The target is a TetR family transcriptional regulator from Actinomycetes.

Target sequence: MRSNPERRVALVDAAIEVLARDGARGLTYRAVDEAAGVPIGTATNYFANRDDLLGQASLRIHDRLGPDPAHLDQPPSREFLTKLIRFLRRRLTEDRTGYLALLELRLEATRRPELQQSLTRRVRANLQENLDLHQAAGLPGDRTTALVLYLAIGGLMVEHLTLPDVLDDEPIDELIGTVVRHVIGQSDSTNPSDRTPAAERTPAAGRSQAGQSPGAGSPPEERS

Starting minibinder sequence: DLDDLSEEELKEEAETPDEEFWVNKLIRARRLYAANPSYKNLYEPLKKRYKKEFFELQRKRKQ

Computed backbone of the complex, before any changes:
């Protein structure tokens, strides 16, 4: 079944396009051959069955949506957040097809336990990597902050990809920045007593202080 | 040991899409460290985690 690695990748990328265009029900060997511009019957040499095709498409999507190490040319720092937001904005606009196909795979996973387990492992790994980068970059907040950011960016992307006019008053790249800044500001203000002004004329030790300004940055956001 | 294998040799160790995912994560972590050695304290824990996941899948397949 292994014959030409470049041909295999082209067929898998075509499968991703079919998923994004037609959903999982439209994903057939014939549709993949047509999308790849190859003779009918080619894809059967590269995929043992439909589950294998879905698995290879899932692997390729996560590979395409993953960070390019050349784009992480700076050590983790507060400036890392700014670079991460810029990267996410570019990714969303440059690989809409990959994100739509990922949504289709997630829906299939609800009916396919092995696919669900595989996707869960991959998404958990990416989330943990984001948590590790958040900590290494010295960003404010904790695991809950990073999780809320992950969920908020995920919801924003789903809305943008499926019902874009719901959010039509702001460009998506500005919304990503707004979400990140809001979540980081909430993590700095999670205790309401931090917002209660301390009496500044009284040097009482240990009482509630005026909250510190939120630090720059939020957890890095990776593919799910 | 996986640390001594080239990227191509690492890819050959994987026989399933799930094993390929973890090998690809290892390769990306290596490239991150090669591009910026200040990432060492992030890279070493990631490498250890990804190797563990790969070996667990490989062990289950070979049973």

All structures and outcomes here are computed rather than measured, so real binding may differ.

## Mutant 1: Tyr39

What does Tyr39→Ile do in the binder's loop, where the tyrosine lies against target Leu72, Gln74, Pro75 and Pro76 and hydrogen-bonds to the Gln74 backbone? The mutant is predicted to bind more weakly. The binder shifts, and isoleucine reaches only target Pro76, probably because it lacks the ring's length and hydroxyl.

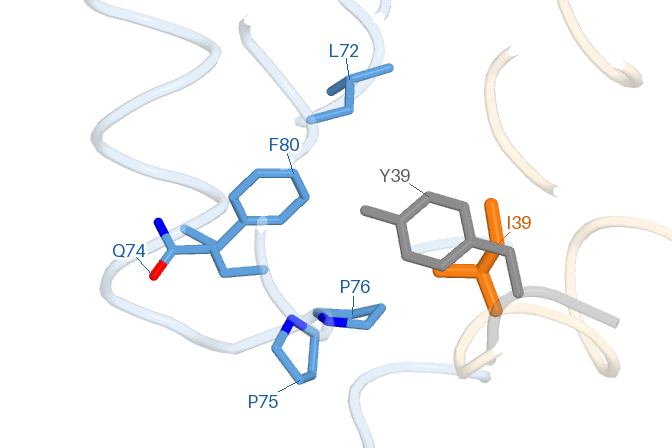
Tyr39→Ile, old side chain gray and new one orange, with target Leu72, Gln74, Pro75 and Pro76 in blue. Throughout, dashed lines are the polar contacts of just the one model drawn; some don't hold up in repeat predictions, and the text doesn't count them.

## Mutant 2: Pro17

Binder Pro17, in helix 2, only grazes target Gly55, Gln56, Leu59 and Arg122, so what follows from Pro17→Glu? The ranking hardly changes, and proline stays. Glutamate meets target Gly55 and Gln56, hydrogen-bonding to the latter's backbone, but repulsion from target Asp52 may cancel the benefit.

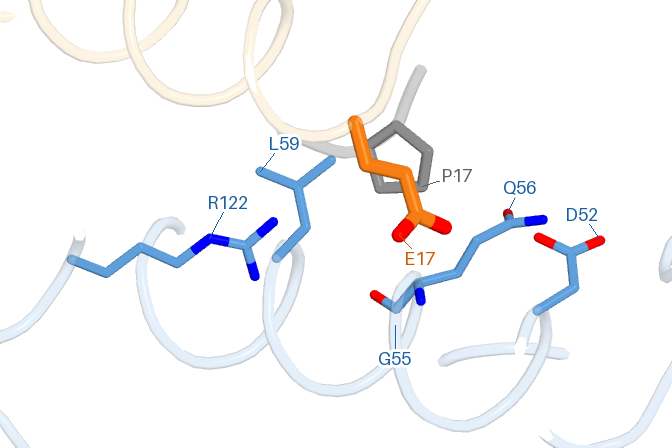
Pro17→Glu with target Asp52, Gly55 and Gln56.

## Mutant 3: Phe21, Arg28, Leu32 and Leu42

Binder Phe21 touches target His62 and Arg122, Arg28 forms a salt bridge with target Asp63, Leu32 meets target Leu72, and Leu42 rests on target Asp132 and Leu133. How does Phe21→Leu/Arg28→Lys/Leu32→Phe/Leu42→Met fare? It ranks far lower. The binder cannot be placed reliably, and no single substitution can be blamed.

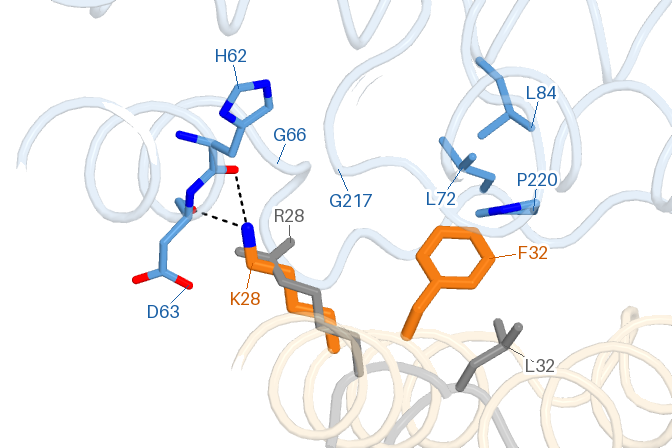
Arg28→Lys/Leu32→Phe with target His62, Asp63, Gly66 and Leu72.

## Mutant 4: Trp22

What happens with Trp22→Phe, which shrinks a helix 2 ring resting on target Arg121 and Ala125? The mutant is predicted to bind more tightly and becomes the working design. Phenylalanine keeps both contacts, and binder Leu57 now reaches target Arg121. The smaller ring may let helix 3 settle closer.

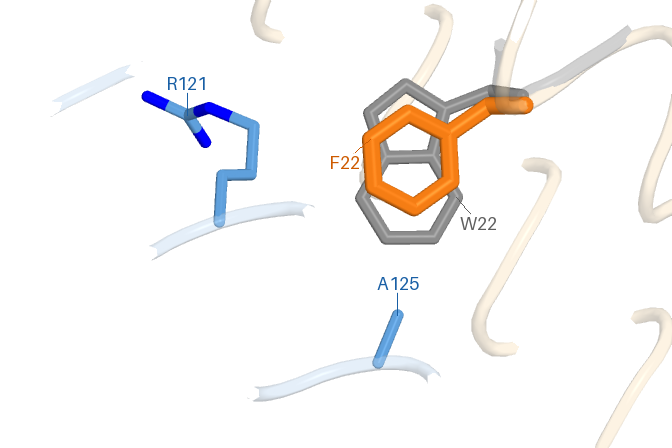
Trp22→Phe with target Arg121 and Ala125.

## Mutant 5: Tyr39 and Tyr50

Binder Tyr39 now touches target Pro76, while binder Tyr50 hydrogen-bonds to target Glu129. What comes of Tyr39→Phe/Tyr50→His? The pair is computed to be unfavorable. Phenylalanine touches target Gln74, Pro75, Pro76 and Phe80, and histidine keeps the hydrogen bond, so the contacts do not explain the loss.

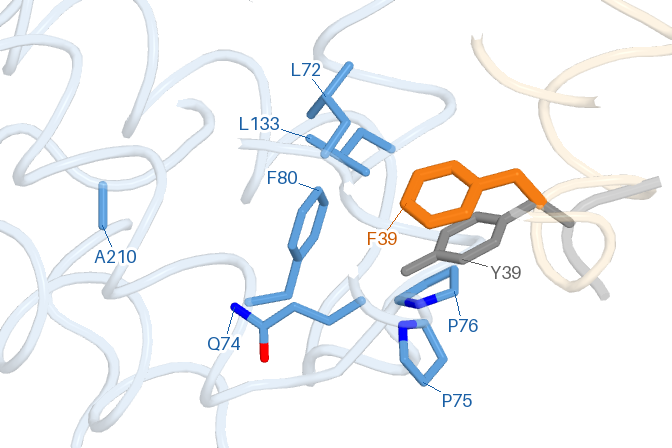
Tyr39→Phe with target Gln74, Pro75, Pro76 and Phe80.

## Mutant 6: Leu32 and helix 3

What about Leu32→Phe/Leu46→Val/Glu53→Gln/Leu57→Trp? Binder Leu32 meets target Pro69 and Leu72, Leu46 meets target Glu129, and Glu53 and Leu57 both engage target Arg121. The set is predicted to destabilize the complex. Phenylalanine moves to target Gly206 and valine only brushes target Asp132, though tryptophan stays on target Arg121. Binder positions 18 and 53 lose their salt bridges, which may contribute.

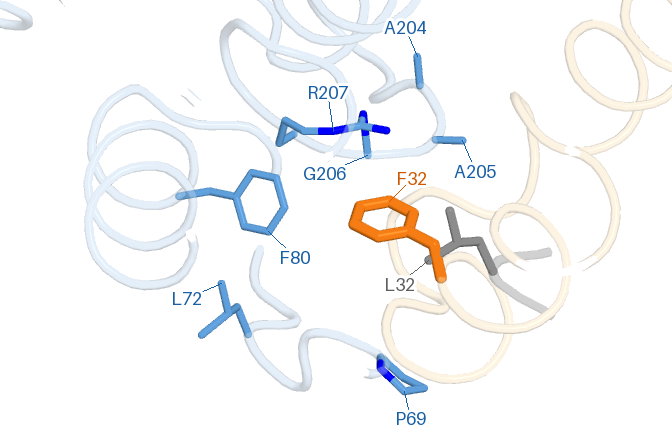
Leu32→Phe with target Pro69, Leu72 and Gly206.

## Mutant 7: Phe22 and Lys25

Binder Phe22 sits on target Arg121 and Ala125, while binder Lys25 hydrogen-bonds to target Asn126 and pairs with target Glu129. Where does Phe22→Trp/Lys25→Arg land? It is a large predicted loss. Arginine keeps lysine's partners, but tryptophan retains only target Ala125, and binder Pro17, Asp18 and Glu20 lose contacts. The combined bulk may dislodge the start of helix 2.

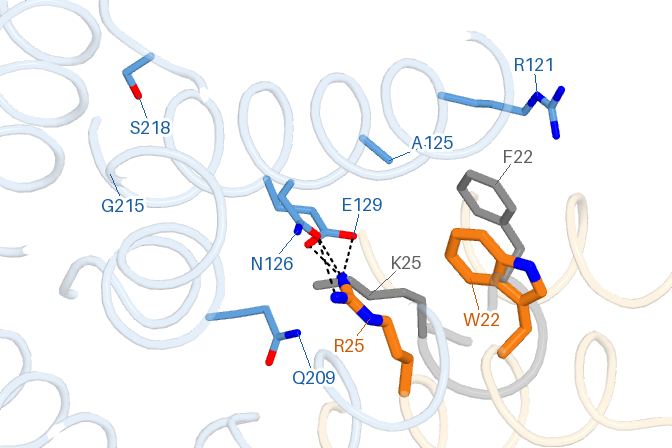
Phe22→Trp/Lys25→Arg with target Arg121, Ala125, Asn126 and Glu129.

## Mutant 8: Leu32, Asn36, Ser38 and Lys60

How does the complex respond to Leu32→Phe/Asn36→Val/Ser38→Lys/Lys60→His? Binder Leu32 touches target Pro69 and Leu72, Asn36 skims target residues 72 to 74, Ser38 has no lasting partner, and Lys60 lies near the similarly charged target Arg121. The mutant ranks higher and becomes the working design.

Phenylalanine keeps leucine's partners, Lys38 hydrogen-bonds through its backbone to target Thr202, and valine and histidine make no stable contact. In the shifted pose, binder Tyr33 hydrogen-bonds to target Glu129. These new bonds may help, but the credit belongs to the whole set.

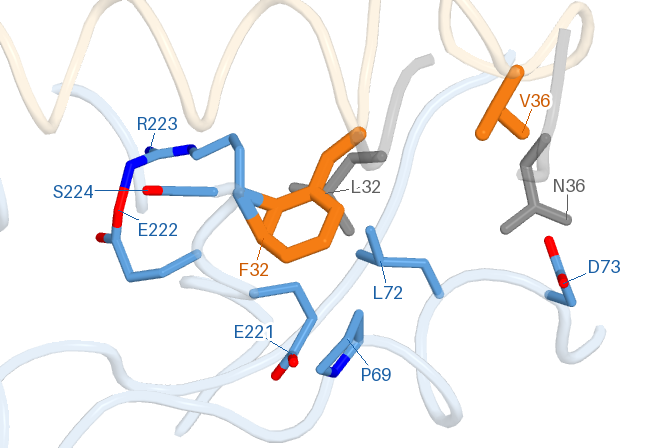
Leu32→Phe/Asn36→Val with target Pro69, Leu72 and Asp73.

## Mutant 9: Pro17, Ala29, Lys38 and Glu53

Binder Pro17 rests on target Gly55 and Gln56, Ala29 has no regular partner, Lys38 meets target Thr202, and Glu53 pairs with target Arg121. What does Pro17→Phe/Ala29→Met/Lys38→Leu/Glu53→Pro do? The mutant is predicted to bind far more weakly, and no dependable pose emerges. Proline may disrupt helix 3 while removing a salt bridge, although its effect is not isolated.

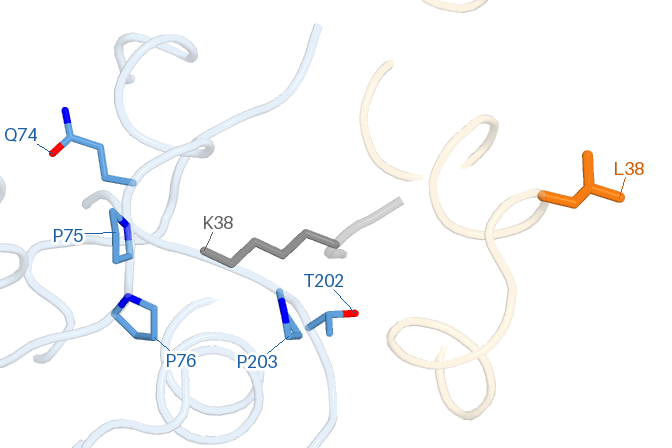
Lys38→Leu laid onto the earlier design's pose, with target Gln74, Pro75 and Thr202.

## Mutant 10: Tyr33 and Leu46

With binder Tyr33 hydrogen-bonded to target Glu129 and binder Leu46 leaning on it, how does Tyr33→Trp/Leu46→Tyr compare? It ranks lower. The new tyrosine bonds to the backbone of target Glu129 and touches target Asp132, but tryptophan finds no lasting contact. Losing the Tyr33 hydrogen bond may outweigh the additions.

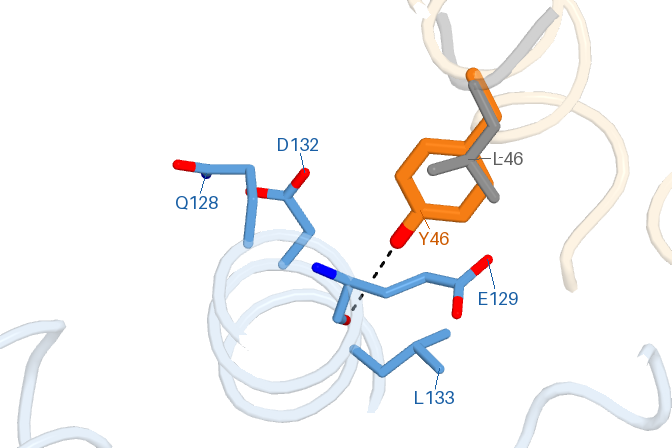
Leu46→Tyr with target Gln128, Glu129, Asp132 and Leu133.

## Mutant 11: Arg31 and Tyr33

What results from Arg31→His/Tyr33→Pro, given that of these binder residues only Tyr33 holds the target, at Glu129? The outcome is a predicted loss. Neither new residue engages the target, and binder Leu42 leaves target Ala136. Proline removes the hydrogen bond and may also distort helix 2.

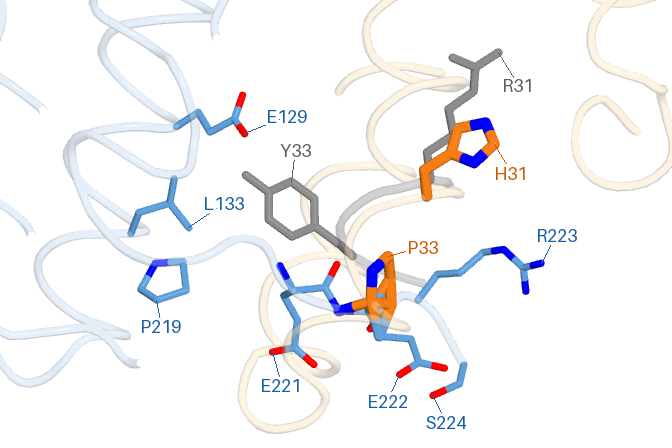
Arg31→His/Tyr33→Pro with target Glu129 and Leu133.

## Mutant 12: Lys25 and Lys38

Binder Lys25 links target Asn126 and Glu129, and binder Lys38 lies against target Thr202. What is the effect of Lys25→Trp/Lys38→Gln? It is computed to be strongly unfavorable. Tryptophan hydrogen-bonds to target Glu129 but cannot form a salt bridge, glutamine has no steady partner, and binder Tyr33 loses its hold. Replacing a positive charge with bulk is a plausible cause.

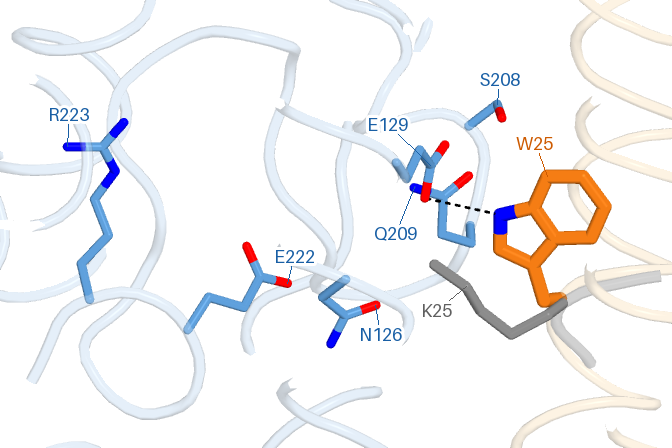
Lys25→Trp with target Asn126 and Glu129.

## Mutant 13: His60

Binder His60 makes no consistent target contact, so what does the reversal His60→Lys do? Predicted binding is essentially unchanged, and histidine stays. Lysine again sits near target Arg121, which suggests that relieving this repulsion contributes little to the gain in mutant 8.

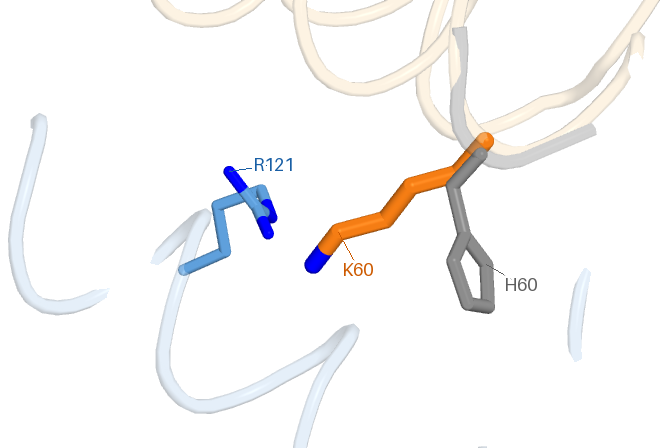
His60→Lys with target Arg121.

## Mutant 14: Phe21

How does Phe21→Glu fare, replacing a binder ring nestled against target Leu59, His62 and Arg122? It is predicted to destabilize the complex greatly, leaving no trustworthy pose. Despite the nearby arginine, this patch appears to need a nonpolar surface, and burying a carboxylate is generally costly.

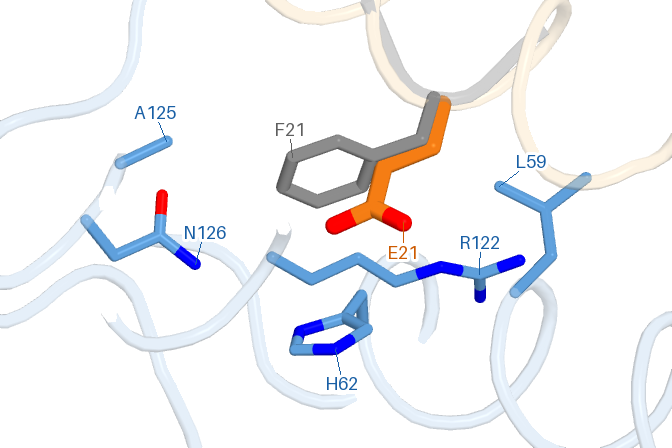
Phe21→Glu laid onto the earlier design's pose, with target Leu59, His62 and Arg122.

## Mutant 15: Arg28 and Pro45

Binder Arg28 now rests on target Pro67, while binder Pro45, in helix 3, has no stable partner. What does Arg28→Lys/Pro45→Ile bring? It is a predicted gain and becomes the working design. Lysine only grazes target Asp63, and isoleucine target Asp132, so direct contacts explain little. Removing proline may steady the helix, and a new salt bridge from binder Asp18 to target Arg121 may help, but neither substitution is tested alone.

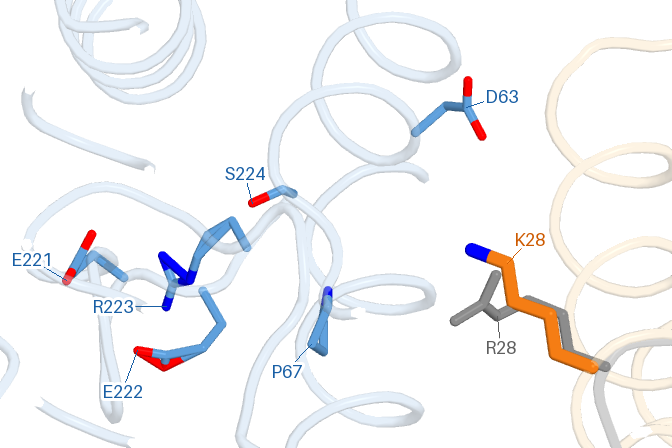
Arg28→Lys with target Asp63 and Pro67.

## Mutant 16: Asp18 and Tyr39

Binder Asp18 hydrogen-bonds to target Ser118 and pairs with target Arg121 and Arg122, while binder Tyr39 now lies on target Leu133, Ala136 and Ala137. Where does Asp18→Pro/Tyr39→Phe rank? It ranks far lower, with no reliable placement. Losing the aspartate's charge network is a likely reason, though Tyr39→Phe, also present in mutant 5, may share the blame.

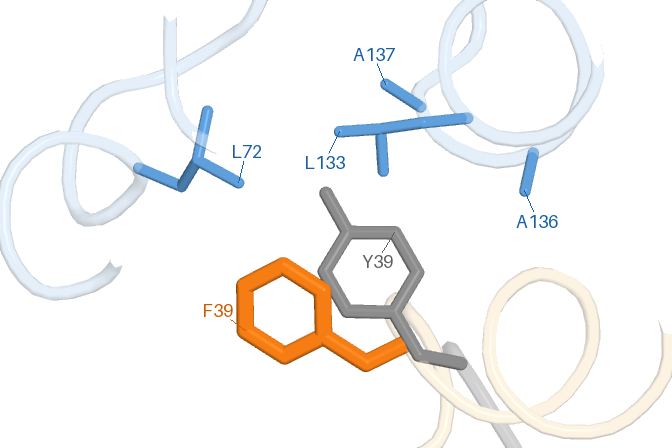
Tyr39→Phe laid onto the earlier design's pose, with target Leu133, Ala136 and Ala137.

## What this target wants

The best design is mutant 15, which ranks far higher than the start and has a confidently predicted interface. It carries Trp22→Phe/Arg28→Lys/Leu32→Phe/Asn36→Val/Ser38→Lys/Pro45→Ile/Lys60→His.

Final sequence: DLDDLSEEELKEEAETPDEEFFVNKLIKARRFYAAVPKYKNLYEILKKRYKKEFFELQRHRKQ

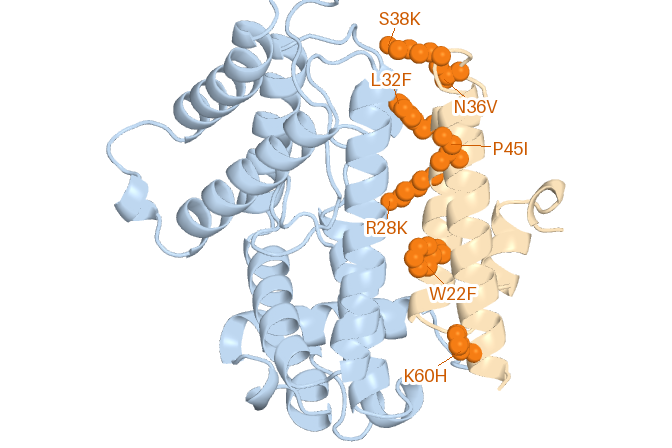
The final complex, target pale blue and binder pale orange, with side chains that differ from the start as orange spheres.

On binder helix 2, the predictions favor aromatic rings flanked by matched charges. Phe21 covers target Leu59, His62 and Arg122, and phenylalanine at 22 suits target Arg121 and Ala125 better than tryptophan. An acid at 18 engages both target arginines, while lysine at 25 and tyrosine at 33 hold target Glu129, though the evidence for these three comes from combined substitutions.

In the loop and helix 3, the favored design sets binder Tyr39 and Leu42 against target Leu133 and Ala136. Binder Arg49, Tyr50 and Glu53 supply polar partners for target Asp132, Glu129 and Arg121, respectively.

The predictions argue against an acid at binder position 21 and isoleucine at 39 and, less directly, against bulkier residues at 25 or proline at 18, 33 or 53. They favor preserving the helix 2 contacts over simply adding contacts elsewhere.